# Fitting an antibody to a Bacillales group-specific protein

The target is a group-specific protein from Bacillales, possibly a single domain of it. The site combines strands, nearby loops and a few helix residues, and the binder is an antibody Fv. Every structure and binding verdict here comes from computation rather than experiment.

Target sequence: MFDIKIDERKIEELFLKELRKRLDQIEQRKTFWDMKELCKQTSMSENTIKEKFFYDERFPKYKIGGKWYFPVLEAESFLLMWIKEQ

Starting antibody: VH: QVQLVQSGAEVKKPGASVKVSCKASGYTSTFYEINWVRQAPGQGLEWMGWIFLFNGDTNYAQKVQGRVTMTADTSTSTAYMDLRSLRSDDTAVYYCARINGYYSASSDDGSDVWGQGTTVTVSS VL: DIVMTQTPLSLSVTPGQPASISCKSSQSLVDDFDFNDLYWYLQKPGQPPQLLIYEGSKRESGVPDRFSGSGSGTDFTLKISRVEAEDVGIYYCMQTETARYTFGQGTKVEIK

Modelled complex:
Amino acid sequence: MFDIKIDERKIEELFLKELRKRLDQIEQRKTFWDMKELCKQTSMSENTIKEKFFYDERFPKYKIGGKWYFPVLEAESFLLMWIKEQ
Amino acid sequence: QVQLVQSGAEVKKPGASVKVSCKASGYTSTFYEINWVRQAPGQGLEWMGWIFLFNGDTNYAQKVQGRVTMTADTSTSTAYMDLRSLRSDDTAVYYCARINGYYSASSDDGSDVWGQGTTVTVSS
Amino acid sequence: DIVMTQTPLSLSVTPGQPASISCKSSQSLVDDFDFNDLYWYLQKPGQPPQLLIYEGSKRESGVPDRFSGSGSGTDFTLKISRVEAEDVGIYYCMQTETARYTFGQGTKVEIK
């Protein structure tokens, strides 16, 4: 009685579920990072960021109201380029 | 080029309110702050507060805390400063300004920009 | 709030001679990333302020090289190597280290 055939409908359900999960993650993506979020996204401490790339003139950084902010798309583009140079 | 254009001169009586507008042109993003700075006749510059256009966060100078509200309409790229309970010592020219906060390789987006000023006269 | 103190408050200079303006803050203006959050502005008669120097020492685009800023922490200086007639006005320092910004009192520069 046991049938191990994969049901096409179940595969489609699992695929749509995973696709929706990825789309929800994209929709919650921030448009900018503060310093705490930059540390989280890079898995680096503030001191490591200072040592590695913070002072690189190509790294996009704004100071607003005495706090640092980073535009996400530009920062990610910089980091991808910067990593390849290491 | 980014420009800041302010609303026209105002004459008010003590106890009234005034709302000054500051319209930005040439901007493509809300990722900046608008500062309000006033100057009484023959006096120095006095910072009043800023609004961060992205999220509407504000900070006000202690002297005007409780009497000022700064708002923005991102759909029209316009910032507003509302000062209530006016006194004669609120007579000043009111400037809006974007102060340069960009700390990367030089870019026109980081330029300092000031409005033309709005004269507010408070007299009985 | 950070108090910004300028000296002198008034300065009368012979054309072509140097001028120096001091700005002292009640707290360090150096942030955790070693930037000095200090600006210098010139307000010419009848005009809005215009930026001269940012980060304590960097000239804004279009500002003549006779203007220079120096200092760090709590002590900052604006120097004009040769004062010209167009340099007349009131000079202000401003800090942006804290969420509440503050100006110095201003220094009026005149030609003798």

Numbering runs sequentially along each chain rather than following an antibody scheme. Each variant is built from and compared with the reference, the best design so far.

## The light-chain loops

What does light-chain F33N+F35W do? Result: predicted binding is weaker. Light-chain F33 lies against target M35, E46, K50, F54 and W68, and the smaller asparagine gives up M35, E46 and W68. The tryptophan adds contact with target K61, but heavy-chain S104 loses its hydrogen bonds to the target backbone. Either change could be responsible.

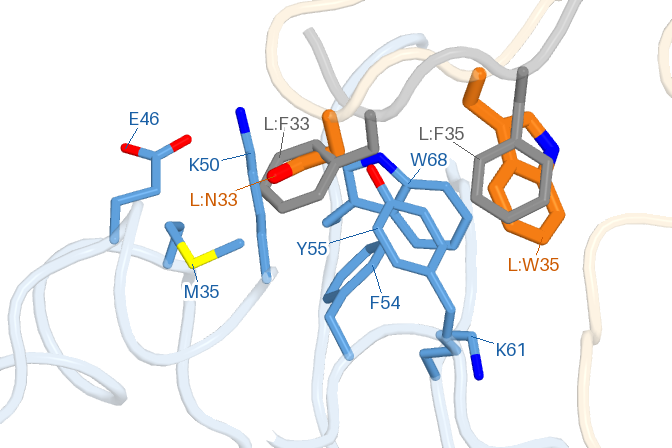
Light-chain F33N+F35W near target F54, Y55 and W68, with old side chains gray, new ones orange and target residues blue. Throughout, dashed lines are the polar contacts of just the one model drawn; some don't hold up in repeat predictions, and the text doesn't count them.

How does light-chain D31L+Y101T fare? Result: it ranks far worse. In the reference, light-chain D31 forms a salt bridge with target K63, and light-chain Y101 hydrogen-bonds to the backbone of target G65. Leucine has no charge and threonine has little reach, so both interactions may be lost, but the variant cannot be placed reliably enough to tell.

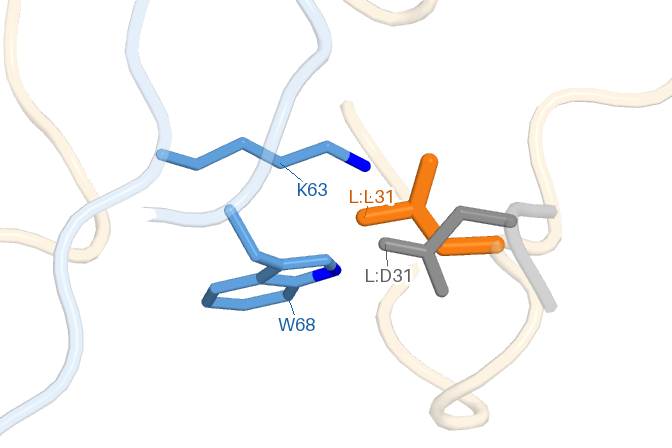
Light-chain D31L, overlaid on the earlier pose, beside target K63 and W68.

What about light-chain D34E+Y101I? Result: this is a poorer predicted binder. Light-chain D34 only grazes target Y55, and glutamate finds no lasting partner. Isoleucine loses the tyrosine's contact and hydrogen bond with target G65. That seems the likelier cost, even though light-chain A99 now touches the glycine.

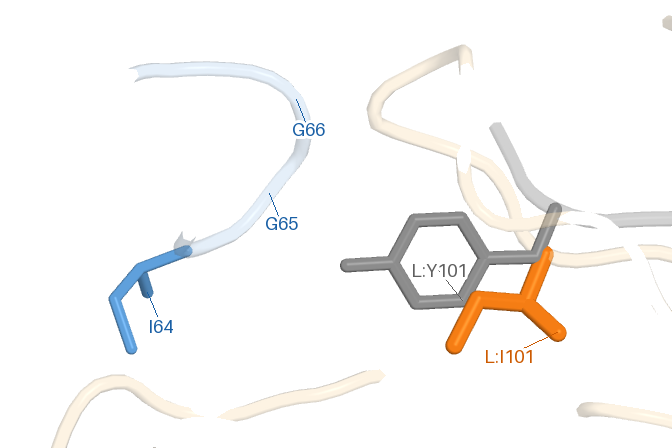
Light-chain Y101I beside target I64, G65 and G66.

## Around the target's strands

What happens with heavy-chain E33S + light-chain F35Y? Result: predicted binding is stronger, and this variant becomes the reference. The glutamate touched target I64 and bonded to the G65 backbone, whereas serine hydrogen-bonds to target Y62. The new tyrosine keeps target Y55 and W68 but leaves target F54.

The pose shifts, bringing heavy-chain Y32 and F52 against target Y62 and separating light-chain D32 from the similarly charged target E46. This reseating may outweigh the hydrogen bonds that heavy-chain S104 loses, though neither change can be credited alone.

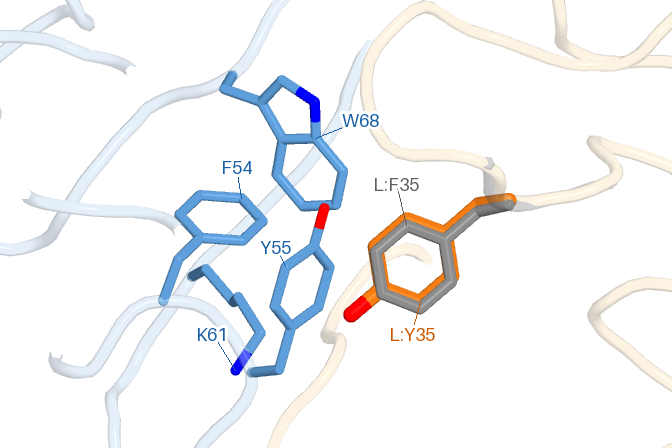
Light-chain F35Y near target F54, Y55 and W68, with the old binder overlaid on the new pose.

Where does heavy-chain G101W + light-chain F33H land? Result: predicted binding is far weaker. The glycine's backbone hydrogen bond with target K63 disappears, perhaps because tryptophan cannot fit the same space or backbone shape. Histidine gains hydrogen bonds to target E46 and W68 but loses target M35, and light-chain D32 again sits close to target E46.

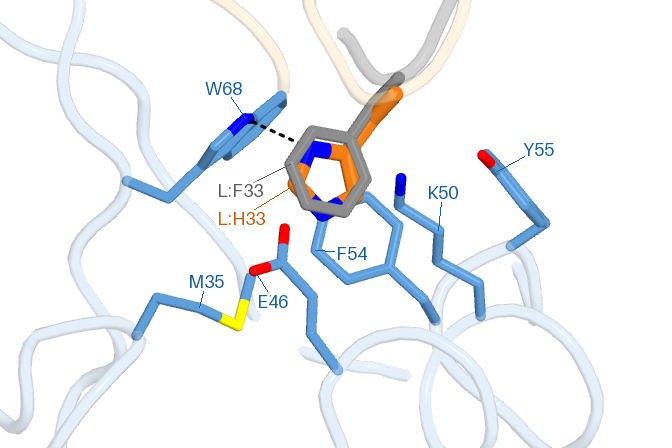
Light-chain F33H among target M35, E46, F54 and W68.

How does heavy-chain Y103V+S106Y compare? Result: it ranks worse. Heavy-chain Y103 pairs its backbone with target K61 and rests against target K61, K63 and W68. In a shifted pose, valine merely brushes the target. Heavy-chain position 106 has no stable contact before or after, which points toward the loss of Y103 as the cause.

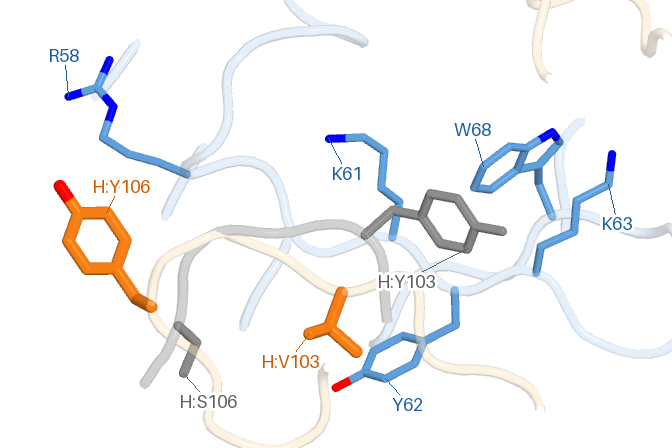
Heavy-chain Y103V+S106Y with target K61, Y62, K63 and W68.

What comes of heavy-chain F52L + light-chain K58R? Result: it is a better predicted binder, and both changes are carried forward in the new reference. Leucine keeps the hydrophobic contact with target I64 and Y69 while giving up target F32 and Y62. Arginine forms a salt bridge with target E57, where lysine had no steady partner.

The pose moves, and heavy-chain S104 regains its hydrogen bonds to the backbone of target F59 and K61. These polar gains are a plausible explanation, but the changes are not tested separately.

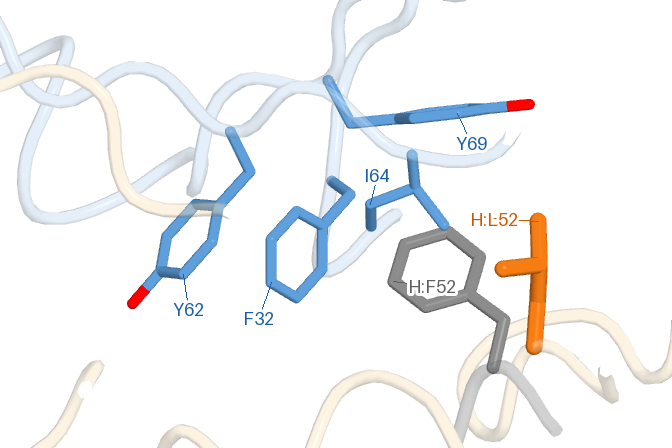
Heavy-chain F52L beside target F32, Y62, I64 and Y69.

## The heavy-chain loops

What is the effect of heavy-chain Y103P+A105T? Result: predicted binding weakens. Proline has no backbone NH to donate, and the hydrogen bond to target K61 vanishes along with the ring's contacts. Heavy-chain G101 also loses its bond to target K63. Threonine still bonds to target E57, so disrupted backbone pairing around the proline is the likelier problem.

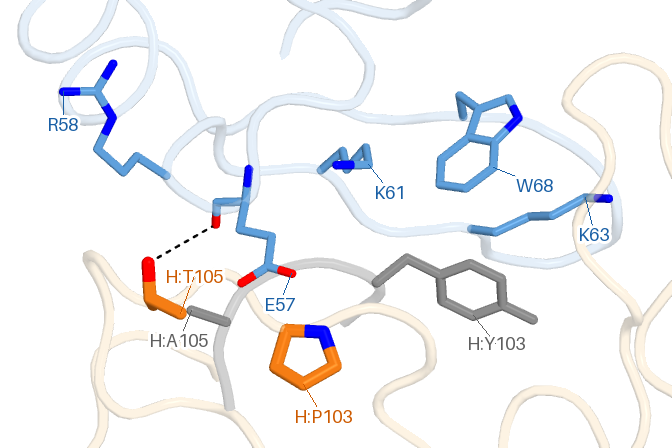
Heavy-chain Y103P+A105T near target E57, K61, K63 and W68.

And heavy-chain Y102W+Y103R? Result: the variant ranks worse. Tryptophan retains target P60, K61 and Y62 and also reaches P71. Arginine preserves the backbone bond to target K61 but loses contact with target K63, while heavy-chain S104 lets go of the target backbone. A positive side chain may be ill suited to lying between these lysines.

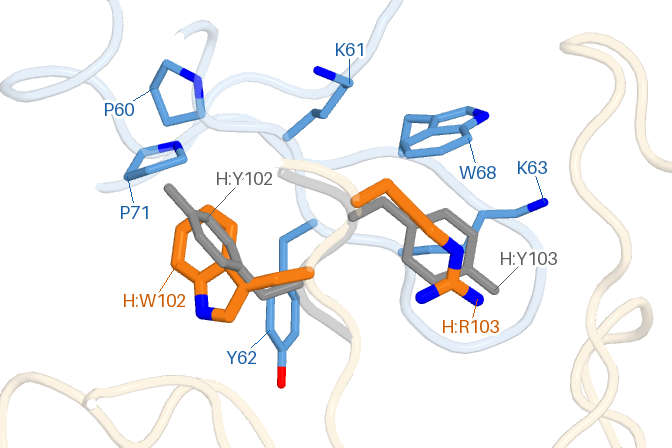
Heavy-chain Y102W+Y103R with target P60 through K63, W68 and P71.

What does heavy-chain F54L + light-chain A99T bring? Result: it makes a poorer predicted binder. Leucine stays against target F32 but trades target Y69 for T31. Light-chain position 99 only skims target G65 in either form. Lost aromatic contact may matter, although the contacts give no clear explanation.

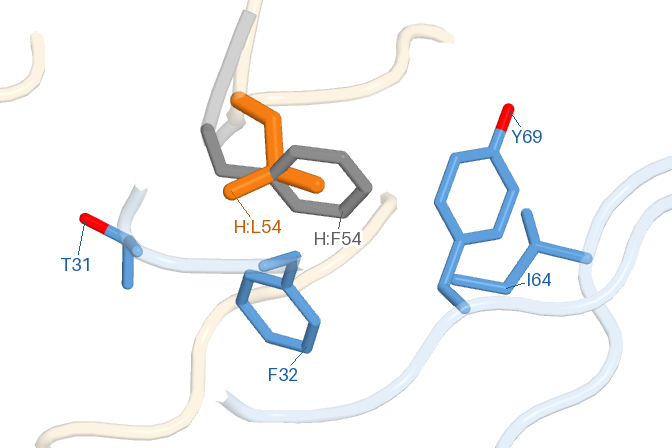
Heavy-chain F54L beside target T31, F32 and Y69.

## The aromatic patch and its charged neighbors

How does heavy-chain S104L + light-chain F33A perform? Result: predicted binding is weaker. Leucine touches target R58, F59 and P60 but cannot make serine's side-chain hydrogen bonds, and heavy-chain A105 loses its backbone pairing with target E57. The light-chain alanine no longer lies against target M35, E46 or K50. New polar contacts from light-chain D32 apparently do not compensate.

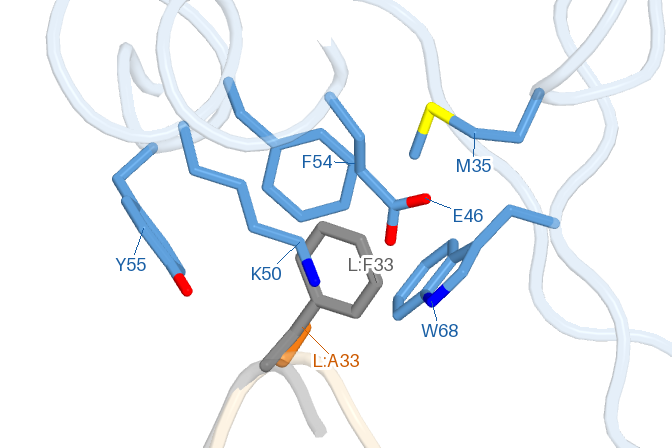
Light-chain F33A among target M35, E46, K50, F54, Y55 and W68.

What follows from heavy-chain Y102F + light-chain Y35M? Result: it ranks worse than the reference. Both replacements keep their partners, target P60, K61 and Y62 for phenylalanine and target Y55 and W68 for methionine. Light-chain D32 comes close to target E46, a possible repulsion, but otherwise the contacts explain little.

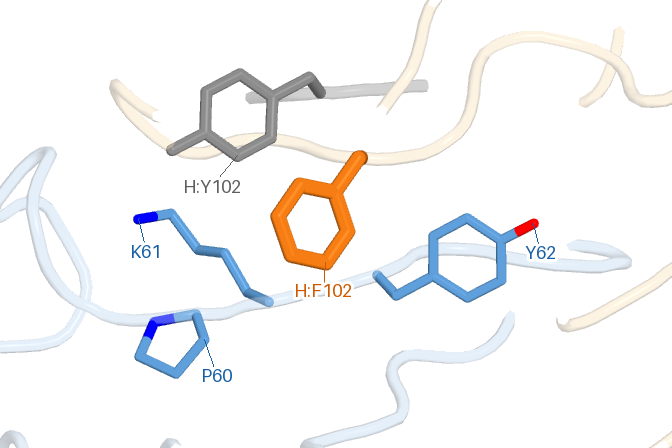
Heavy-chain Y102F against target P60, K61 and Y62.

How about light-chain D37S+Y101F? Result: the variant is a poorer predicted binder. Serine replaces a salt bridge to target K63 with a hydrogen bond. Phenylalanine still covers target G65 but lacks the hydroxyl that bonded to its backbone. Keeping the same neighbors seems insufficient when the charge and hydroxyl are both gone.

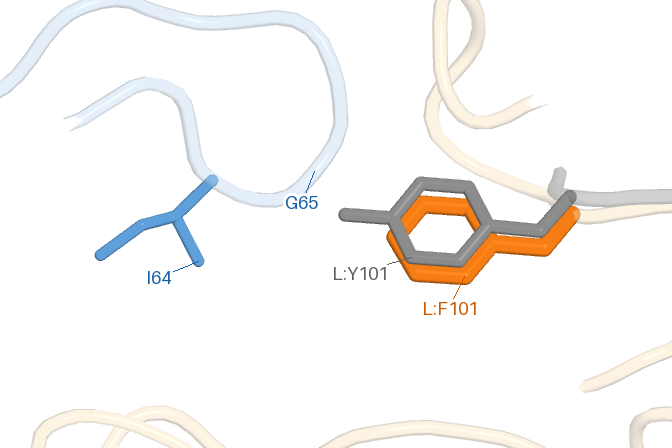
Light-chain Y101F next to target I64 and G65.

Where does heavy-chain Y103Q+A105R stand? Result: it ranks worse. Glutamine touches target K61 without the backbone bond, and arginine loses alanine's hold on target E57. The salt bridge from light-chain R58 and the bonds from heavy-chain S104 to the target backbone also go, suggesting that this stretch of the interface works as a unit.

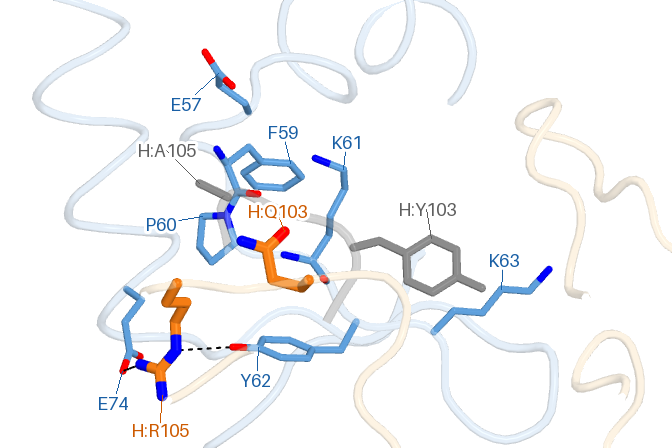
Heavy-chain Y103Q+A105R near target E57, F59, K61 and K63.

What does heavy-chain A105Y + light-chain D32R do? Result: predicted binding comes out weaker. Arginine gains a salt bridge with target E46. Tyrosine, however, keeps only the backbone pairing with target E57, and light-chain R58 loses its salt bridge there. The bulky ring may disturb that corner enough to outweigh the new charge pair.

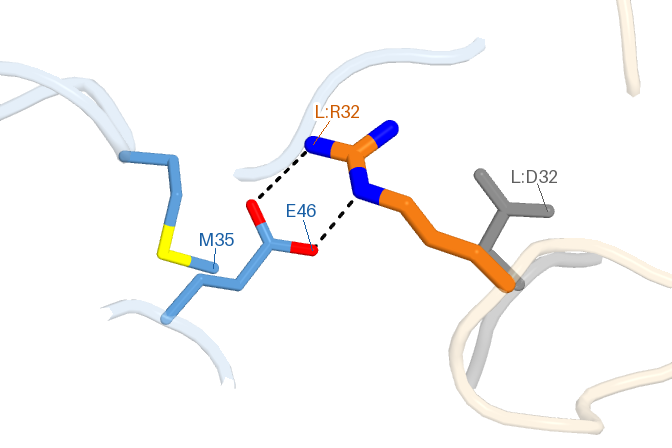
Light-chain D32R beside target M35 and E46.

## The whole interface

The best design carries heavy-chain E33S+F52L and light-chain F35Y+K58R. It ranks far better than the start, and its interface is predicted with confidence.

Final antibody: VH: QVQLVQSGAEVKKPGASVKVSCKASGYTSTFYSINWVRQAPGQGLEWMGWILLFNGDTNYAQKVQGRVTMTADTSTSTAYMDLRSLRSDDTAVYYCARINGYYSASSDDGSDVWGQGTTVTVSS VL: DIVMTQTPLSLSVTPGQPASISCKSSQSLVDDFDYNDLYWYLQKPGQPPQLLIYEGSRRESGVPDRFSGSGSGTDFTLKISRVEAEDVGIYYCMQTETARYTFGQGTKVEIK

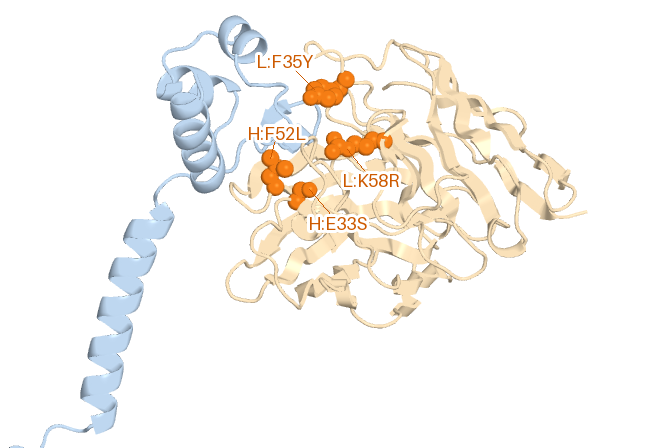
The final complex, with the target pale blue, the binder pale orange and side chains that differ from the start as orange spheres.

The predictions favor a heavy-chain loop that follows the target's backbone, with G101, Y103, S104 and A105 hydrogen-bonding along target E57 to K63. That means tyrosine at 103 and small residues at the other positions. Nearby, they favor a small polar residue at heavy-chain 33, leucine at 52 and an aromatic ring at 54.

On the light chain, they favor aromatic F33 and Y35 against target Y55 and W68, and Y101 with its hydroxyl at target G65. Acidic light-chain D31, D37 and E97 surround target K63, while light-chain R58 pairs with target E57.

Because the changes come in pairs, these single-position preferences are inferences. The predictions argue against bulk or proline at the backbone-bonding positions of the heavy-chain loop, shrinking light-chain F33, and removing the acids around target K63. A new contact is seldom a predicted gain when it disturbs these anchors.